A nanobody against an archaeal hydrogenase maturation protease

A single arginine stood out at this site, a positive charge on a strand surrounded by glutamates. Nearby lay a patch of valines and isoleucines and an acidic helix bearing a tyrosine. The target was a hydrogenase maturation protease from Euryarchaeota, possibly one domain of it, and the binder was a nanobody of 114 residues. All structures and outcomes here were computed, and none has been tested by experiment.

Target sequence: MLLIVGLGNELAGEDACGILIAKEIIKEVKKEDWLRDKLESGELTIKYGINNYFSLIEESIGFDEVIVLDSISSEDLDEGEVVEISLGDNIHQVIPPHPVSLLQGIELMKSLGIFPEEFRIICVNVRRKSFGGRISEEVIRGMEIVKEIVMEEIAYEFGEGNS

Starting nanobody: DVQLQESGGGLVQAGGSLRLSCAASGSSFGIDIMGWWRQAPGKEREFVARINIFGNIRLADSVKGRFTISIDSAENTLALQMNRLKPEDTAVYYCFAIQGGRYWGQGTQVTVSS

In silico complex, binder last:
Amino acid sequence: MLLIVGLGNELAGEDACGILIAKEIIKEVKKEDWLRDKLESGELTIKYGINNYFSLIEESIGFDEVIVLDSISSEDLDEGEVVEISLGDNIHQVIPPHPVSLLQGIELMKSLGIFPEEFRIICVNVRRKSFGGRISEEVIRGMEIVKEIVMEEIAYEFGEGNS
Amino acid sequence: DVQLQESGGGLVQAGGSLRLSCAASGSSFGIDIMGWWRQAPGKEREFVARINIFGNIRLADSVKGRFTISIDSAENTLALQMNRLKPEDTAVYYCFAIQGGRYWGQGTQVTVSS
Repeated sequence: MLLIVGLGNELAGEDACGILIAKEIIKEVKKEDWLRDKLESGELTIKYGINNYFSLIEESIGFDEVIVLDSISSEDLDEGEVVEISLGDNIHQVIPPHPVSLLQGIELMKSLGIFPEEFRIICVNVRRKSFGGRISEEVIRGMEIVKEIVMEEIAYEFGEGNS
Repeated sequence: DVQLQESGGGLVQAGGSLRLSCAASGSSFGIDIMGWWRQAPGKEREFVARINIFGNIRLADSVKGRFTISIDSAENTLALQMNRLKPEDTAVYYCFAIQGGRYWGQGTQVTVSS
């Protein structure tokens, strides 16, 4: 079972990339009858509007694979740059917050065999100075790249081939 | 528009090896996903392998342990190393790329004789 989660808070402003990508993926999935069937069966689940990692971990229980869509803000990356982050990866040091209790919770779930076999975080780098909610062309391109990657993962998981 | 050119197909004995190449051109942006599909006579097109911009690799179960996919991002060249070939691997192999849309090569014939 595959879970796709767009992180963010629509009300908090400029950090809505994960939500927007998740919404676009839902639109793409619904265009294809065989993918729509996967949504209806629960083999594919797409959610957005989760705004913290504790809720994310809870929602992840019972899935084999989880793909998290989010934004980061790093001076070491270009605007709109797309990166994949693992839970042990040093690059996650640019993603707040990561309290010790979250990591302990993940370790506990792994020891109980209830944590997903694959847990991937795909992020778009977004400059933090924009208060107006304006999305740059670089970020729009980054979001399109993430959508393409996730749509291909869906196609791989469920075995449908050509467009 | 991305343009894809395959090479390296041919006739090989079972147990042998071939290396397919796919050169990509015509894009001012990096290519997000590249890979291979194949089609045997009278069969549906079948996924073989792909690699994305993260270096994440997906292989069809039928080729795991025998095929290796790689990309030279400086040259925009995709390679498929095919080892321990079987007659069942006989097909036309198509390179594909994803960048805003899906693009296909013309295909290269691989024939594995017993």

Residues are numbered sequentially along each chain, not by an antibody scheme. At the start, the binder's CDR2 covered the area around that arginine, target R120, while CDR1 and CDR3 met the helix running through target I145, E148 and E152. Each round edited the incumbent, the best design so far, and was compared with it.

Round 1 introduced D32E/R50F, which the calculation disfavored. Binder D32 in CDR1 had rested against target I145, close to the like charge of E148, and R50 in CDR2 had formed salt bridges with target E152 and E153. The variant could not be placed reliably. Trading a cation for an aromatic ring beside acids was a plausible cost, though the edits were not separated.

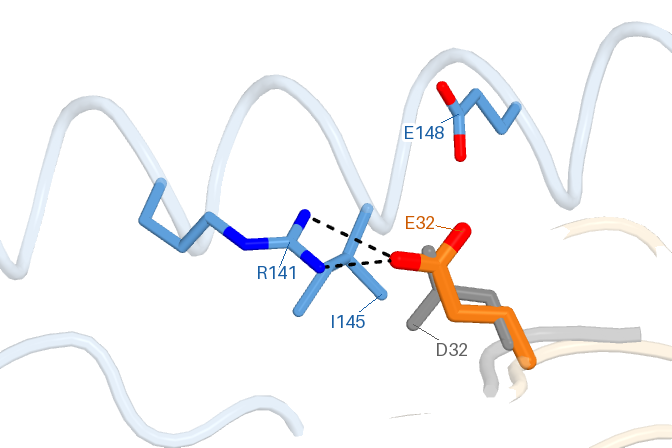
D32E near target R141, I145 and E148, with the old side chain gray, the new one orange and target residues blue. Dashes in these pictures mark polar contacts in a single prediction; the text follows the consensus of the predictions, so the two can differ.

Round 2 made the single edit N52D and outperformed the incumbent in silico. The CDR2 asparagine had only grazed target R120, I149 and E153, whereas the aspartate formed a salt bridge with R120. Binder N56 went from hydrogen bonding with that arginine to simply lying against it, and binder I98 gained contact with target E152. The new ion pair apparently outweighed the aspartate's closeness to target E153. N52D was carried forward.

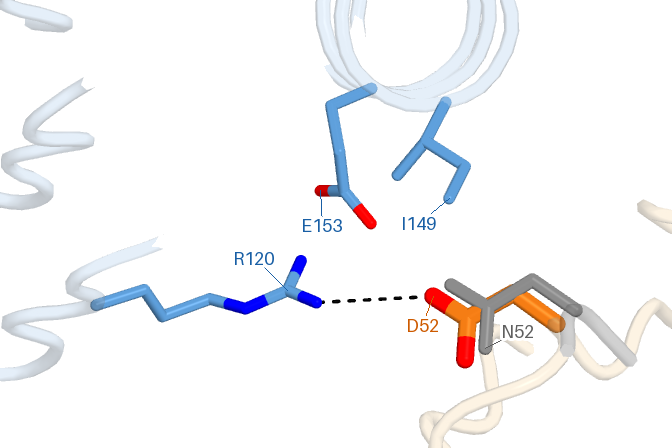
N52D with target R120, I149 and E153.

Round 3 combined I33P/F54S/G100A/R102N and was predicted to bind much more weakly. Binder I33 had touched target I149 and E152, and F54 had covered the largely nonpolar patch of V82, V83, E84, I122 and I149. In CDR3, the G100 backbone had hydrogen bonded to target E148, and R102 had paired with E152. No dependable pose emerged. Serine would leave the patch bare and asparagine would give up a charge, but the blame could not be divided.

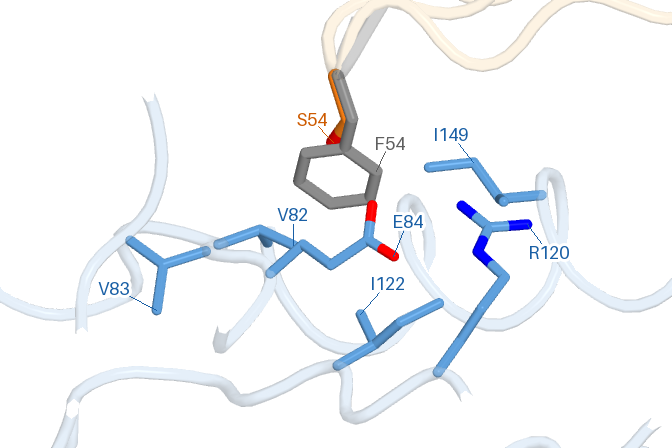
F54S laid onto the earlier design's pose, with target V82, V83, E84, I122 and I149.

Round 4 tried N56E, an edit expected to hurt. The CDR2 asparagine had leaned on target R120, but the glutamate formed no salt bridge with it and instead sat near target E118. Although binder D52 was no longer close to target E153, the design still fell behind. The likely lesson was that an acid aimed near this arginine can easily meet a neighboring acid.

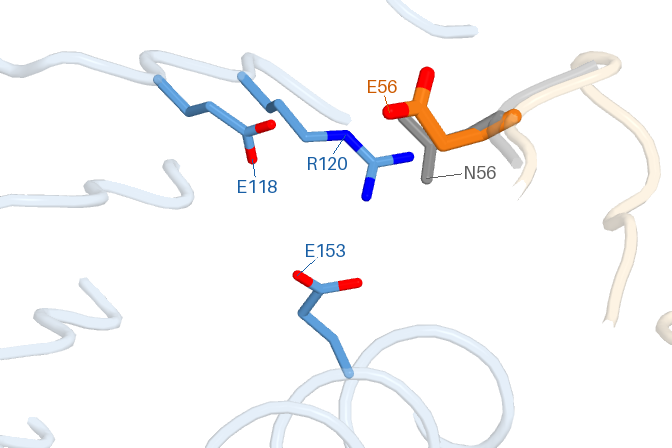
N56E with target E118, R120 and E153.

Round 5 paired I33V/F54Y and underperformed by a wide margin in silico. Valine shortened the binder side chain facing target I149 and E152, and tyrosine added a hydroxyl to the ring lying over V82, V83 and I122. Both edits looked conservative, yet the binder's position became uncertain. A hydroxyl can be costly to bury among nonpolar groups, though the smaller valine may also have mattered.

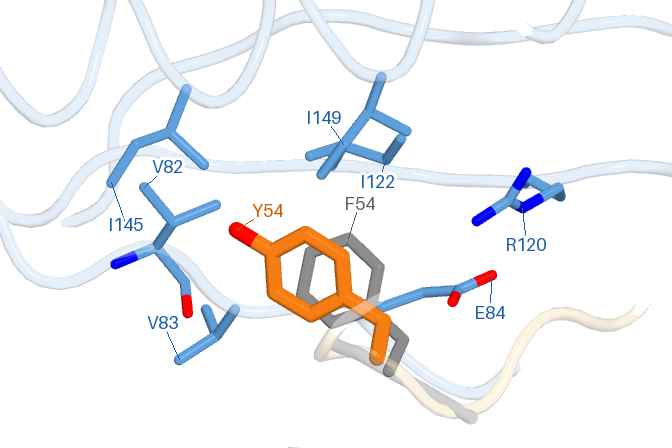
F54Y laid onto the earlier design's pose, with target V82, V83, E84, I122 and I149.

In round 6 the edits were R50K/Q99R, and the calculation favored them. Binder R50 had been paired with target E153. The lysine turned to E152 instead, lying along it, forming a salt bridge and hydrogen bonding to its backbone. In CDR3, Q99 had only brushed target E148, and R99 came near the like charge of target R141. The contacts made the lysine the likelier source of the gain, without isolating it. Both edits entered the incumbent.

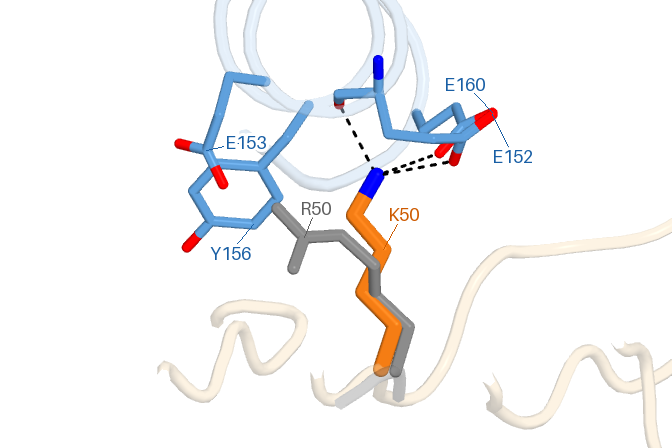
R50K with target E152, E153, Y156 and E160.

Round 7 tested D32E alone, and the design was predicted to bind more weakly. Like the aspartate, the binder's glutamate touched target I145 and lay near the charge of E148, but it now also pressed directly against E148. The longer side chain probably just brought repelling carboxylates into closer contact.

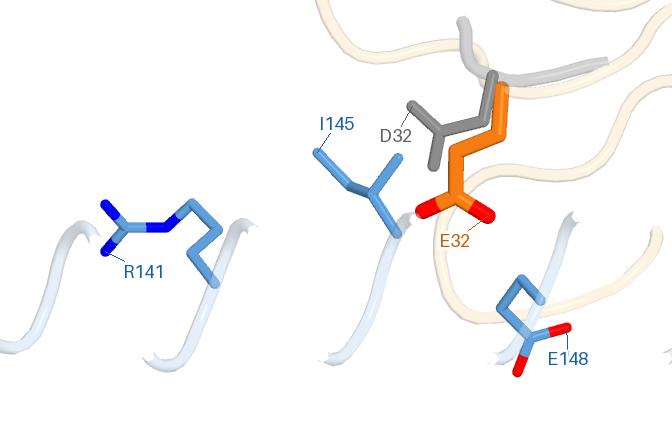
D32E with target R141, I145 and E148.

Round 8 brought I33L/K50T/L59G/G101N, a set strongly disfavored by the calculation. Binder T50 made no consistent contact, giving up everything the lysine had done at target E152. L33 still touched E152 but not I149. G59 kept the backbone hydrogen bond to target Y156, and N101 found no lasting partner where glycine had skimmed E148. Binder I53 gained contact with target V82, and D52 moved clear of E153. Removing the lysine seemed the most probable cause, though it was not tested alone.

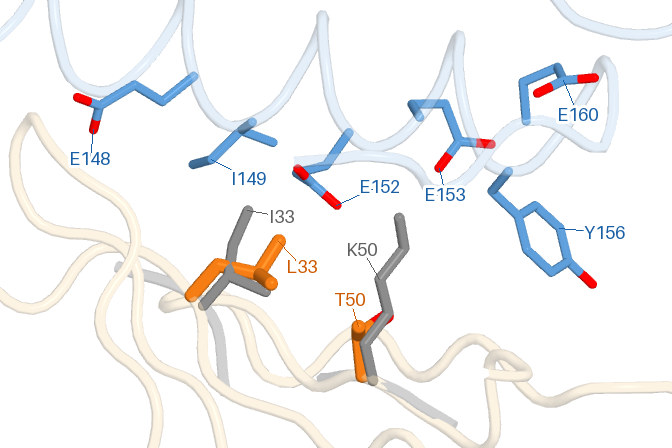
I33L and K50T with target I149, E152, E153 and E160.

Round 9 applied G30E/F54Q/R58H/I98R, which was expected to hurt badly. Binder R58 had formed salt bridges with target E65, E118 and E153 while resting on Y156, a role that the shorter, mostly neutral histidine could hardly fill. Glutamine put a polar group where F54 had covered the nonpolar patch. Binder I98 had lain against target E148 and E152, while G30 had scarcely reached R141. With no trustworthy pose for the variant, these losses remained inferences.

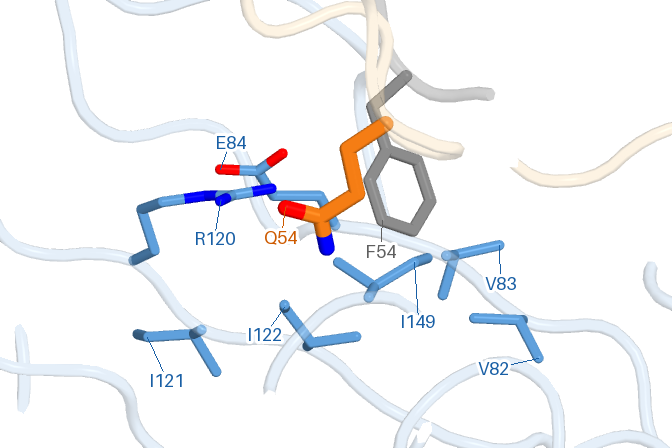
F54Q laid onto the earlier design's pose, with target V82, V83, E84, I122 and I149.

Round 10, with D32N/I33L/I53L/N56T, was predicted to bind more tightly. Binder N32 kept the contact with target I145 and replaced the charge conflict at E148 with a hydrogen bond. T56 lay against target R120 and hydrogen bonded to it, whereas N56 had by then been bonding to target E84. Both leucines gave up contact with target I149, with L33 staying on E152 and L53 only lightly meeting I145. The polar edits offered the readiest explanation, although none was isolated. All four were kept, and in this new incumbent binder K50 also reached target E160.

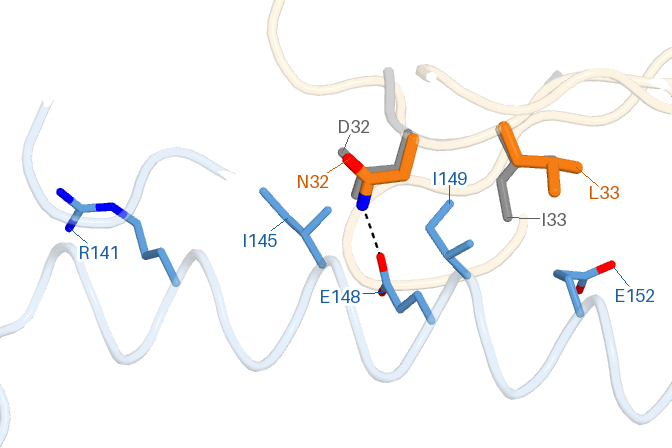
D32N and I33L with target I145, E148, I149 and E152.

Round 11 substituted N32L/L33F/D52N/R102K and greatly underperformed in silico. The model found no settled arrangement for the complex. Leucine at binder position 32 could not supply the side-chain hydrogen bond to target E148, and phenylalanine added bulk beside E152. Lysine retained the charge with which R102 had bound E152, but with less reach. D52N removed the charge paired with target R120, reversing an edit that had been favored alone, so it probably contributed.

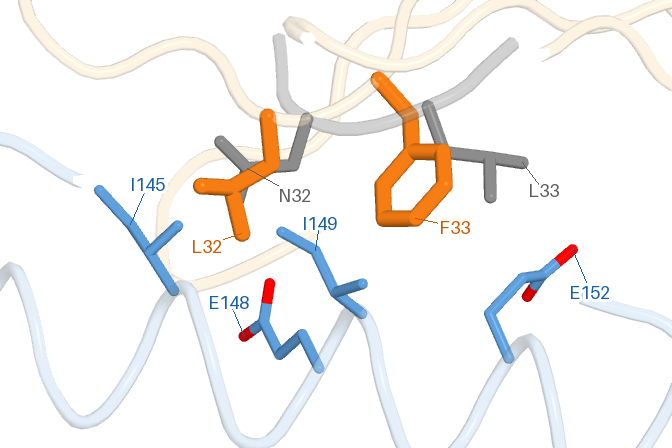
N32L and L33F with target I145, E148, I149 and E152.

For round 12 the edits were K50R/L59E, and the calculation disfavored the pair. Binder R50 still lay along target E152 and bonded to its backbone, but it exchanged the lysine's salt bridges with E152 and E160 for pairing with E153. E59 preserved the backbone hydrogen bond to target Y156. The altered pairing may have been the cost, as may adding an acid near an acidic surface.

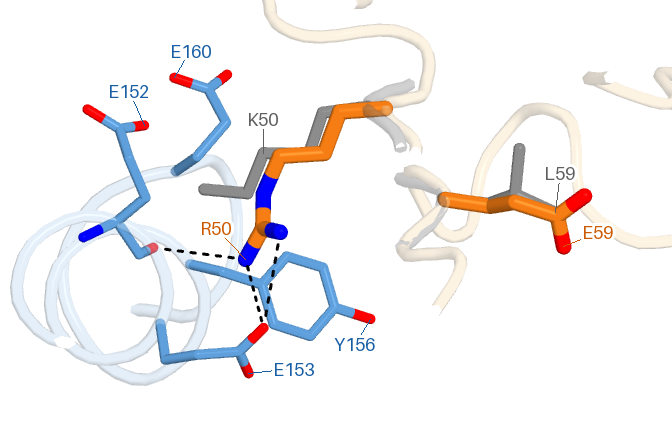
K50R and L59E with target E152, E153, Y156 and E160.

Round 13 restored the starting residues N32D/K50R and was expected to hurt. Binder D32 lost the hydrogen bond to target E148 and again faced its charge. R50 once more paired with E153 instead of E152 and E160, and framework F47 lost contact with target E160. This fitted a preference for both asparagine and lysine, without showing how much each mattered.

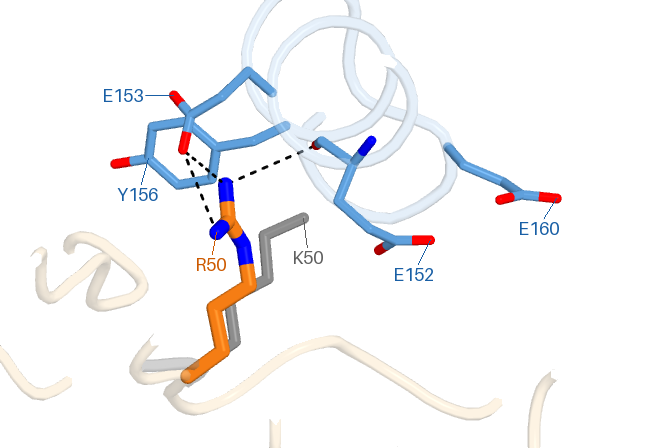
K50R with target E152, E153, Y156 and E160.

Round 14 made N32H/L33I/T56N/R99S, and the predicted binding was far weaker. Binder H32 maintained the contacts with target I145 and E148, I33 regained I149, and S99 was as peripheral as the arginine had been. N56 left target R120 for E84. Farther away, binder W37, F47 and K50 all lost hold of target E160, suggesting a shift in how the nanobody sat. The local changes did not readily explain so large a drop.

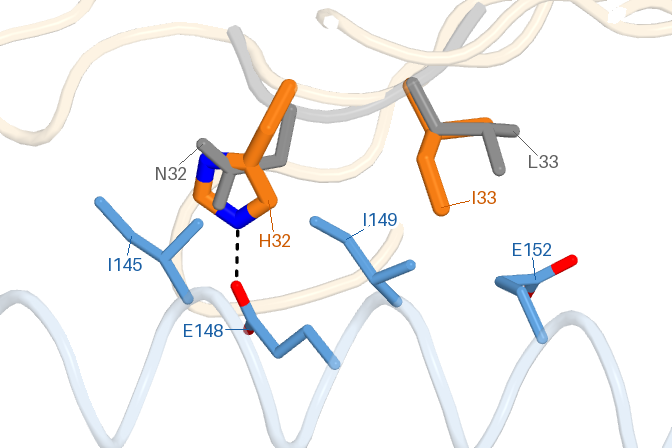
N32H and L33I with target I145, E148, I149 and E152.

Round 15 introduced L33H/K50N/F54Y/R99K, which the calculation heavily disfavored. Histidine replaced the binder leucine against target E152, asparagine removed the charge that K50 had offered to E152 and E160, and tyrosine again brought a hydroxyl to the nonpolar patch. Position 99 had made little contact. No convincing pose was obtained, so the edits at 50 and 54 were suspects only.

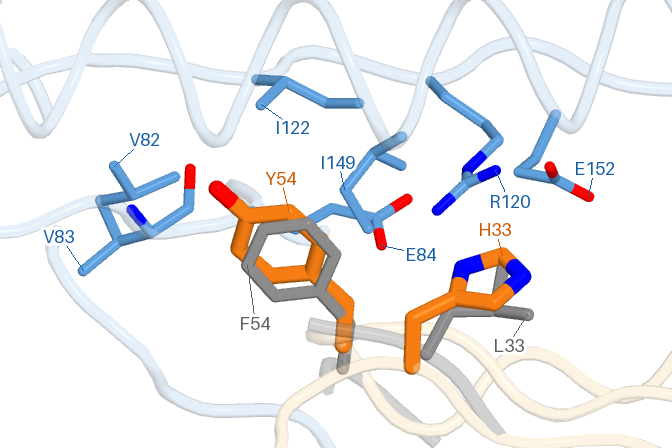
F54Y and L33H laid onto the earlier design's pose, with target V82, V83, I122 and E152.

The best design overall came from round 10 and carried D32N/I33L/R50K/N52D/I53L/N56T/Q99R. It far outperformed the starting nanobody in silico, and its interface was predicted with confidence.

Final nanobody: DVQLQESGGGLVQAGGSLRLSCAASGSSFGINLMGWWRQAPGKEREFVAKIDLFGTIRLADSVKGRFTISIDSAENTLALQMNRLKPEDTAVYYCFAIRGGRYWGQGTQVTVSS

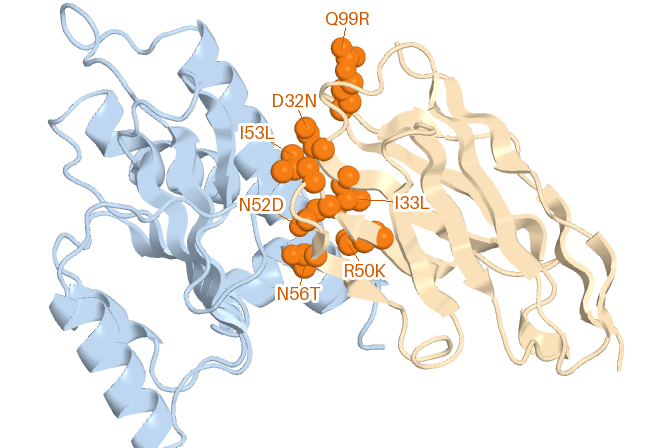
The final complex, with the target pale blue, the binder pale orange and side chains that differ from the start as orange spheres.

Taken together, the predictions favored a binder that matched this site's charges position by position. Target R120 was best met by aspartate at binder position 52, the one gain traced to a single edit, with a neutral threonine beside it at 56. The target's acids were answered by binder K50 at E152 and E160, R102 at E152, and R58 at E65, E118 and E153. Facing target E148, a neutral hydrogen-bonding asparagine at 32 was part of the preferred combination.

Binder F54 covered target V82, V83 and I122, and every variant that replaced it fared much worse, though always in company with other edits. Binder L33 and I98 lay along the acidic helix, and framework W37 and F47 met its far end. The backbones of binder L59, D61 and G100 bonded to target Y156, G161 and E148, respectively. The predictions argued against glutamate at binder positions 32 and 56 and, less directly, against an uncharged residue or a return to arginine at 50, a polar replacement at 54, and the loss of arginine at 58.